Our starting design was a minibinder of 69 residues, with two helices lying against a mostly helical patch of its target, a RelE/ParE family toxin from a type II toxin-antitoxin system of Actinomycetota. Everything said here about binding, structures and outcomes alike, was computed rather than measured.

The target sequence, possibly one domain of the protein, was: MTYSIELTPGARRALTHDLPEAIAVACWNFISGDLAEHPYRVGSSLRDEHLGRYAARRGEFRIIYEIHDQVVVVRVVSIRHRRDVYRPR

The binder began as: MSKEAEKILKELISLIKQMIALEEEAKKDKDSKSDSDDREFYRDLAKRFYRFFERKYKQFIELSKEEKE

A model of the two together, with the target as the first chain:
């Protein structure tokens, strides 16, 4: 079963602007592929204030998302690039 | 053609297919403002795929010049 993908404004901005191009391409391939097809398998549930959300990590990006089974939607909440790639000046 | 050039060629073909799919999503008929925002997103994302394709295409061309020598 393949879930439909919804993205927050922040997640959209990450893919179209903030992430390096190679990372954005890899991230979208993950979102539209494995994440959409196997959202429970590709990540782990979060705790505390993020209860009901999941995190997945692939290479240089980390995704926080929600799974909405009733409407068969995965909502991508945020996408982060690894901060240890950016050094203090 | 070298193995390295073949790998890049496969990546270029995959990127073209993905750009076509993103453009098709951007062209779907929509009747709400949120659907218009989705259209812009897919179009903007396709532009990023195109820029990455350009980088990979330059890489492929450089390998072709090395093979002629």
């Amino acid at each position: 079963m393949t879930y439909s993908i919804e993205l927050t404004p922040g997640a959209r901005r990450a893919l179209t602007h903030d992430l390096p191009e190679a990372i954005a391409v890899a991230c979208w391939n993950f979102i539209s592929g494995d994440l959409a097809e196997h959202p429970y398998r590709v990540g782990s549930s979060l705790r505390d204030e993020h209860l009901g959300r999941y995190a997945a990590r692939r290479g240089e990006f980390r995704i926080i998302y929600e799974i909405h089974d009733q409407v068969v939607v995965v909502r991508v909440v945020s996408i982060r690039h690894r901060r240890d790639v950016y050094r203090p000046r | 053609m070298s193995k390295e050039a073949e790998k890049i060629l496969k990546e270029l073909i995959s990127l073209i297919k993905q750009m076509i799919a993103l453009e098709e999503e951007a062209k779907k008929d929509k009747d709400s403002k949120s659907d218009s925002d989705d259209r812009e997103f897919y179009r903007d994302l396709a532009k990023r795929f195109y820029r990455f394709f350009e980088r990979k295409y330059k890489q492929f061309i450089e390998l072709s010049k090395e093979e002629k020598e």

The binder's second helix supplied most of the interface. Its F41 sat among target L7, R12, L15, T16 and W28, while binder Y42, L45 and F49 gathered around that same tryptophan. Binder R48 hydrogen bonded to the target's backbone, and binder F52 covered target A22 and V25. Salt bridges flanked this stretch, joining binder D38 to target R12 and binder R55 to target E21. From the binder's first helix, L22 leaned on target W28 and Q18 hydrogen bonded to target N29.

Each step edited the best design so far, which I'll call the incumbent. Edits always refer to the binder.

The first step, D37G/R55L, left predicted affinity about where it was. Binder D37 had made a backbone hydrogen bond to target R12, and R55 its salt bridge to target E21; the replacements only grazed those partners. Both polar links therefore looked dispensable, perhaps because water competes for such groups. The starting design remained the incumbent.

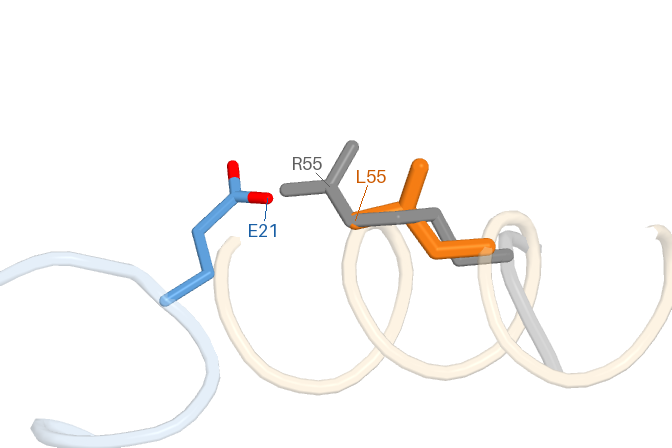
R55L is shown beside target E21, with the old side chain in gray, the new one in orange and the target in blue. The close-ups each come from a single predicted structure, whose polar contacts are dashed; a bond that most other predictions lack is treated as absent in the text.

L22M/D38E performed about as well as the incumbent in silico and was not kept. Methionine made only faint contact with target W28, where leucine had rested, and the longer glutamate lost the salt bridge to target R12. Each edit preserved its residue's general chemistry, and the looser contacts apparently cost little.

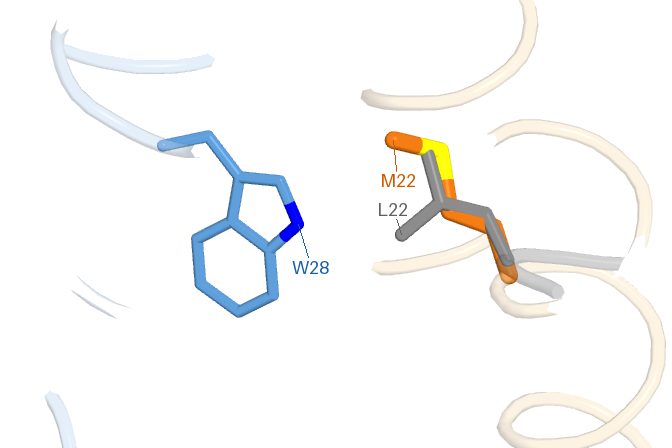
L22M is shown next to target W28.

With L15F/F49H, predicted affinity fell sharply. Binder F15 gained a firmer contact with target V25, and H49 still lay against target V25 and W28, so the contacts alone did not explain the fall. A polar histidine may have suited that greasy surface poorly, or the larger ring at position 15 may have crowded its neighbours. The pair was discarded.

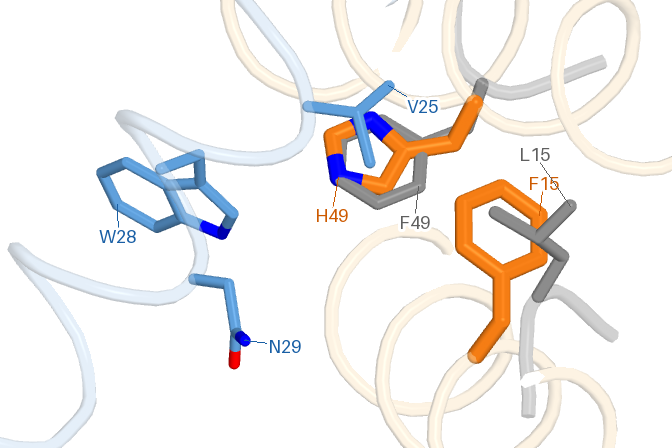
F49H and L15F are shown with target V25, W28 and N29.

L22A/Y42Q/F49L underperformed badly in silico, and the binder could no longer be placed reliably on the target. All the original side chains had touched target W28, with F49 also reaching target V25. Making them smaller or more polar together probably stripped away much of the tryptophan's hydrophobic cover, although no single edit could be blamed.

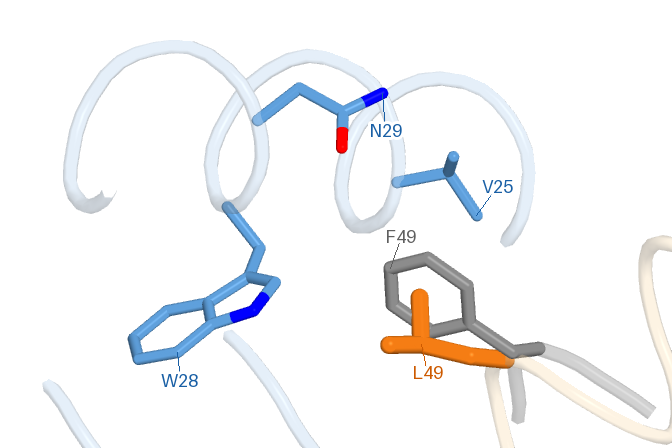
F49L is shown with target V25, W28 and N29.

Next came L15E/F41Y, which was predicted to bind far more weakly and gave no dependable bound structure. Binder F41 had been surrounded by target side chains, including L7, L15 and W28, where a tyrosine's added hydroxyl might have lacked room or a partner. Meanwhile, glutamate at binder position 15 put a charge near the nonpolar target V25. Either could have been responsible.

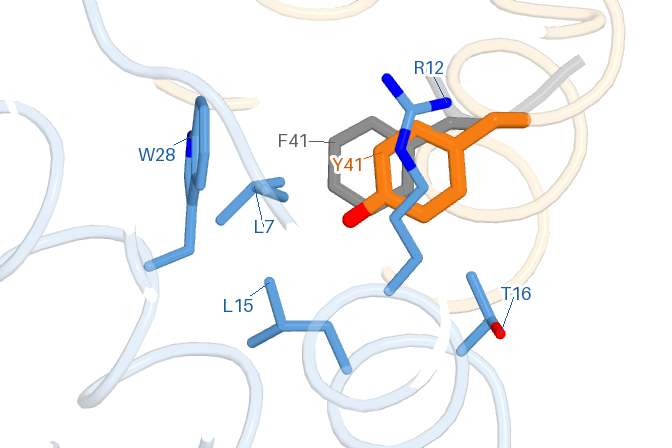
F41Y is shown among target L7, R12, L15, T16 and W28.

For F41D/F52M, predicted affinity dropped steeply, and the binding pose was too uncertain to read. Aspartate replaced the ring nestled against target L7, L15 and W28 with a short, charged group that is costly to remove from water. That seemed the likelier cause, but the binder had also given up its ring over target A22 and V25. The starting design still stood.

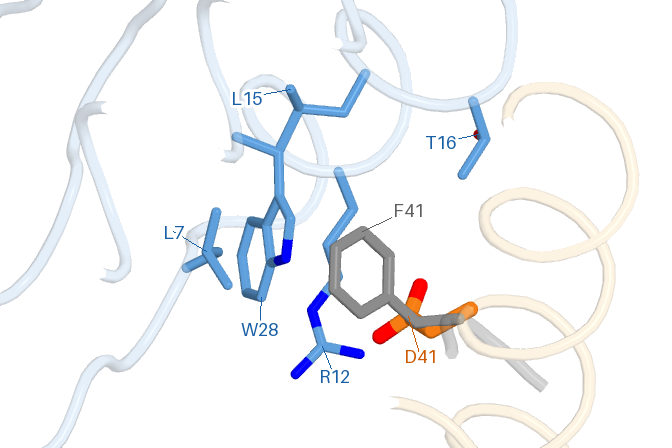
F41D is shown with target L7, R12, L15, T16 and W28, the variant laid onto the earlier design's pose.

Q18I/E69Q outperformed the incumbent in silico. At binder position 18, a hydrogen bond to target N29 gave way to nonpolar contact with the same residue, while position 69 had no lasting target contact in either form. Elsewhere, binder L45 reached target T16, F49 reached target A24, and R48 added a hydrogen bond to the backbone of target H17, although binder D44 eased away from target T16. Isoleucine may have let the helices settle more snugly, but it was never tested alone. Both edits were carried forward.

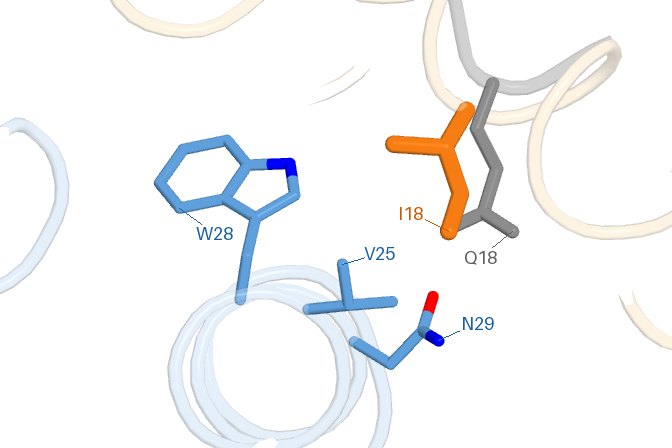
Q18I is shown with target V25, W28 and N29.

Against this new incumbent, D29A/Y42F/F52Y made no appreciable difference to predicted affinity. Binder F42 met target W28 as tyrosine had, and Y52 lay over target E21, A22 and V25 as phenylalanine had. Binder position 29 stayed off the interface. At both aromatic positions the ring seemed to matter more than the hydroxyl, and the incumbent stayed.

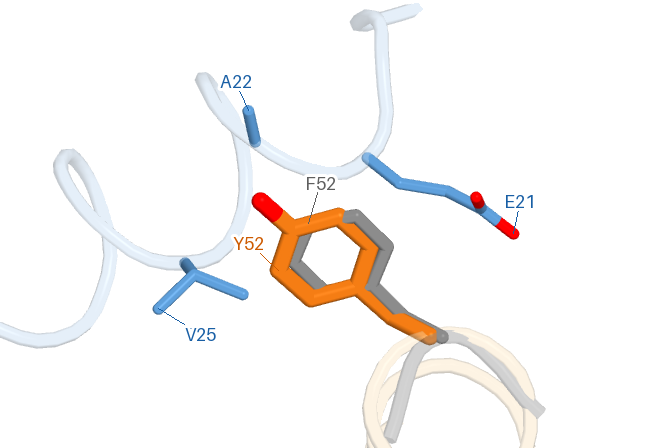
F52Y is shown against target E21, A22 and V25.

The L15F/L22R/L45Y variant was predicted to bind much more weakly, with no trustworthy placement on the target. In the incumbent, binder L15 touched target V25, L22 touched target W28, and L45 fitted between target L15, T16 and W28. Larger rings and a charged arginine plausibly disrupted this close hydrophobic fit. L15F had now appeared in two large losses, always in company.

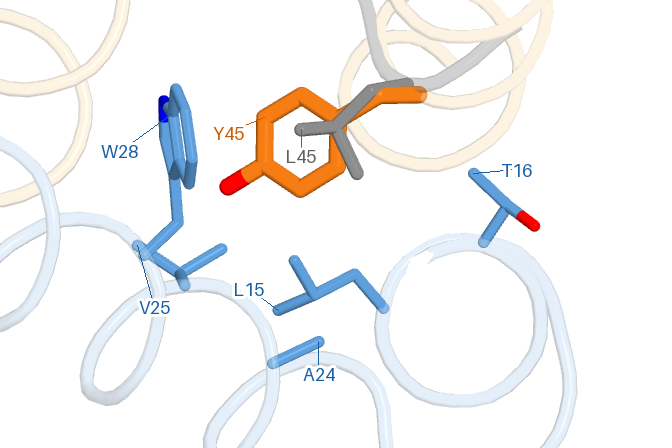
L45Y is shown with target L15, T16, A24, V25 and W28.

D37W/D44E/R48H brought a large fall in predicted affinity. Binder R48 had hydrogen bonded to the backbone of target L15, H17 and L19, whereas histidine bonded only to that of target T16. Arginine's length and spread of donors suit a cluster of backbone carbonyls, and histidine probably could not span it. Binder W37 also traded a backbone hydrogen bond for packing against target R12, while E44 stayed marginal to target T16. Since position 37 had tolerated glycine, I would suspect R48H, without excluding the tryptophan's bulk.

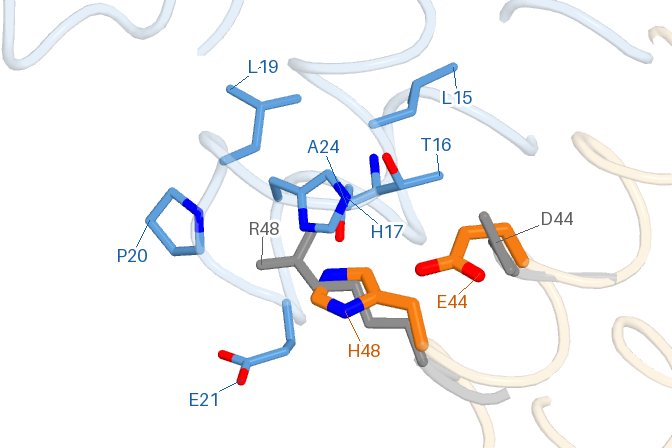
R48H and D44E are shown with target residues including L15, T16, H17, L19 and E21.

A21Q/F52Y came out level with the incumbent in silico. Binder Q21 formed a hydrogen bond to target W28, which alanine had not reached, and Y52 preserved the contacts with target E21, A22 and V25. The new bond may only have repaid the cost of immobilizing glutamine and removing its water. Neither edit was adopted here.

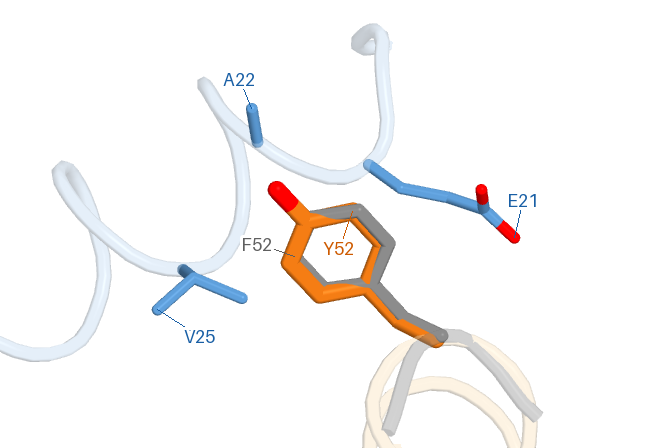
F52Y is shown beside target E21, A22 and V25.

Predicted affinity hardly moved with D31K/K33P/E66R. None of these binder positions held a consistent contact with the target, before or after. The charge reversals seemed to be tolerated, as did proline, perhaps because it sat near the start of the second helix, where it is least disruptive. The incumbent was unchanged.

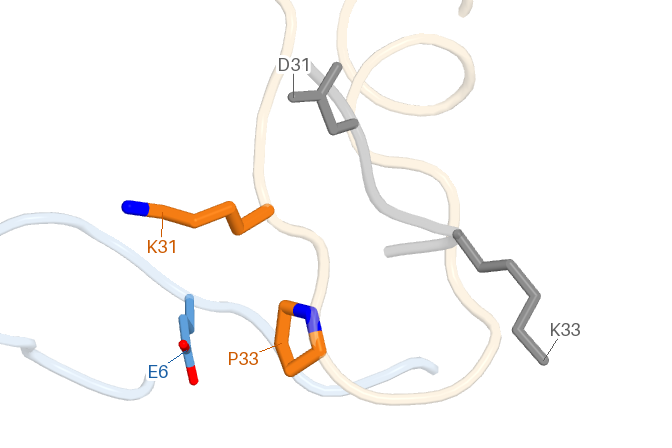
K33P and D31K are shown with target E6, the old binder laid onto the new pose.

With K30G/F52Y/K65E, the design was predicted to bind more tightly. The contacts offered no explanation: binder Y52 met target E21, A22 and V25 just as phenylalanine had, and positions 30 and 65 stayed outside the interface. F52Y had already appeared in two neutral steps, so glycine's freedom in the loop or the shift in surface charge may have contributed. The whole set went forward into the new incumbent.

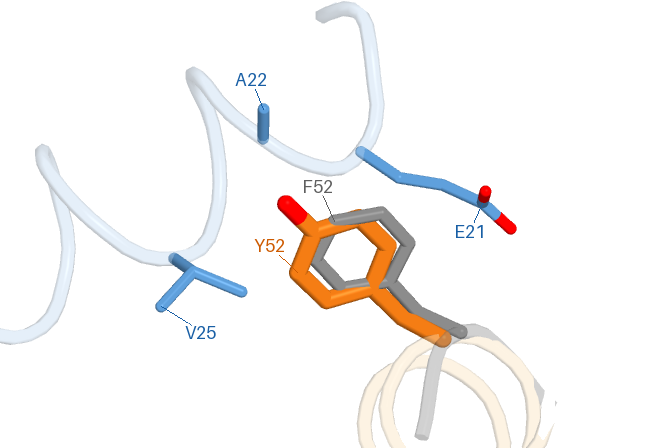
F52Y is shown with target E21, A22 and V25.

F41M/Y52V underperformed that incumbent by a wide margin in silico. Binder M41 still reached target L7 and R12 but lost target L15, T16 and W28, and binder V52 lost target A22. Binder D44 regained target T16 and binder R51 formed a salt bridge with target E21, yet these did not compensate. Broad rings probably filled the surface better than a flexible chain and a short branch, though their shares could not be separated.

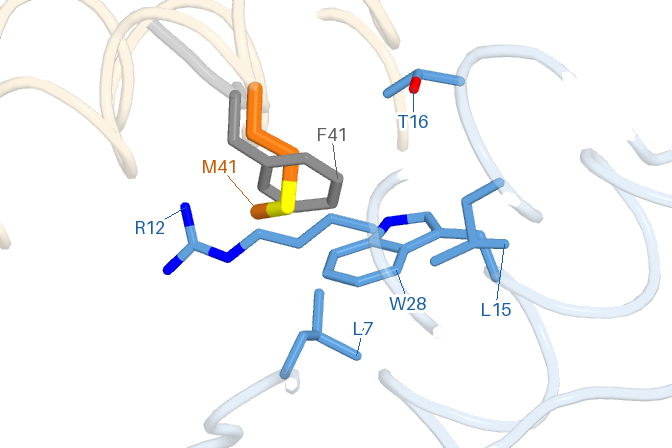
F41M is shown among target L7, R12, L15, T16 and W28.

A21Q/K27A was predicted to bind about as tightly as the incumbent and was set aside. Binder Q21 again gained a hydrogen bond to target W28, while binder position 27 had no stable target contact either way. With different accompanying edits, the same added bond had now twice brought no evident benefit.

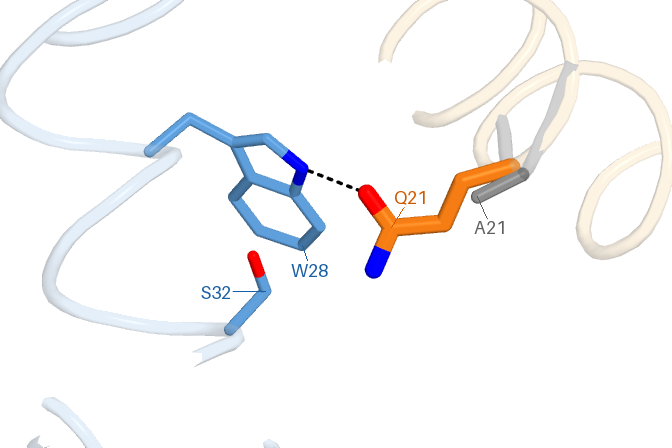
A21Q is shown with target W28 and S32.

Predicted affinity fell with L15D/D44N. Binder L15 had rested against target V25, but aspartate only brushed target V25 and N29. Although binder N44 moved onto target T16, the contacts gained with Q18I/E69Q disappeared: binder L45 with target T16, R48 with the backbone of target H17, and F49 with target A24. A charge beside the valine may have shifted the binder's seating, or asparagine may have done so. Neither edit was kept.

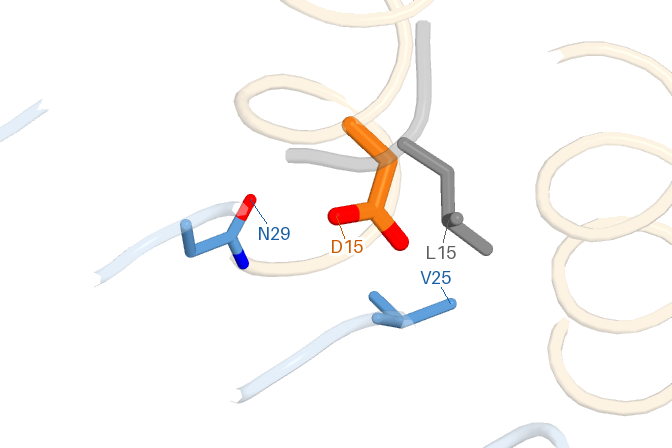
L15D is shown with target V25 and N29.

The best design overall therefore carried Q18I/K30G/F52Y/K65E/E69Q. It outperformed the starting design in silico, and its interface was predicted with confidence.

Its sequence was: MSKEAEKILKELISLIKIMIALEEEAKKDGDSKSDSDDREFYRDLAKRFYRYFERKYKQFIELSEEEKQ

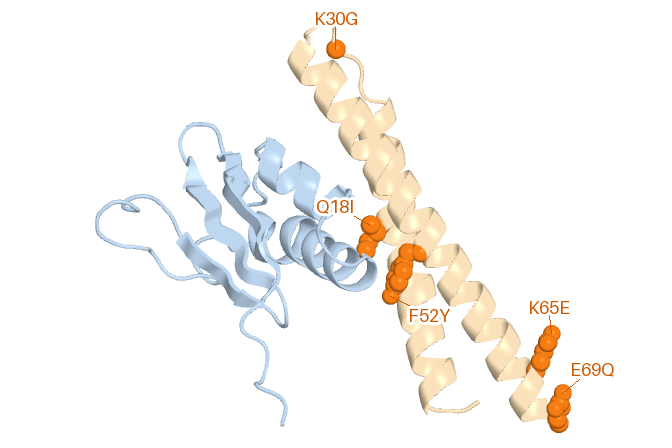
The whole final complex is shown with the target in pale blue, the binder in pale orange and the side chains that differ from the start as orange spheres.

So what did this target want from a binder? The predictions favored a continuous hydrophobic face over target L15, V25 and W28. On the binder, that meant phenylalanine at 41 and 49, leucine at 45, and an aromatic ring, either phenylalanine or tyrosine, at 42 and 52. Nonpolar side chains at 15, 18 and 22 backed these up from the first helix. The polar contact that appeared most worth keeping was binder R48, reaching the backbone of target L15, H17 and L19. Because edits always came in groups, these assignments remained inferences.

The predictions were largely indifferent to the flanking salt bridges and to an extra hydrogen bond to target W28. They disfavored designs that put charge at binder 15, 22 or 41, replaced the phenylalanine at 41 or 49, swapped the leucine at 15 or 45 for a bulky ring, or exchanged R48 for histidine. Above all, they favored a close nonpolar fit around the target's tryptophan, with an arginine holding the neighbouring backbone.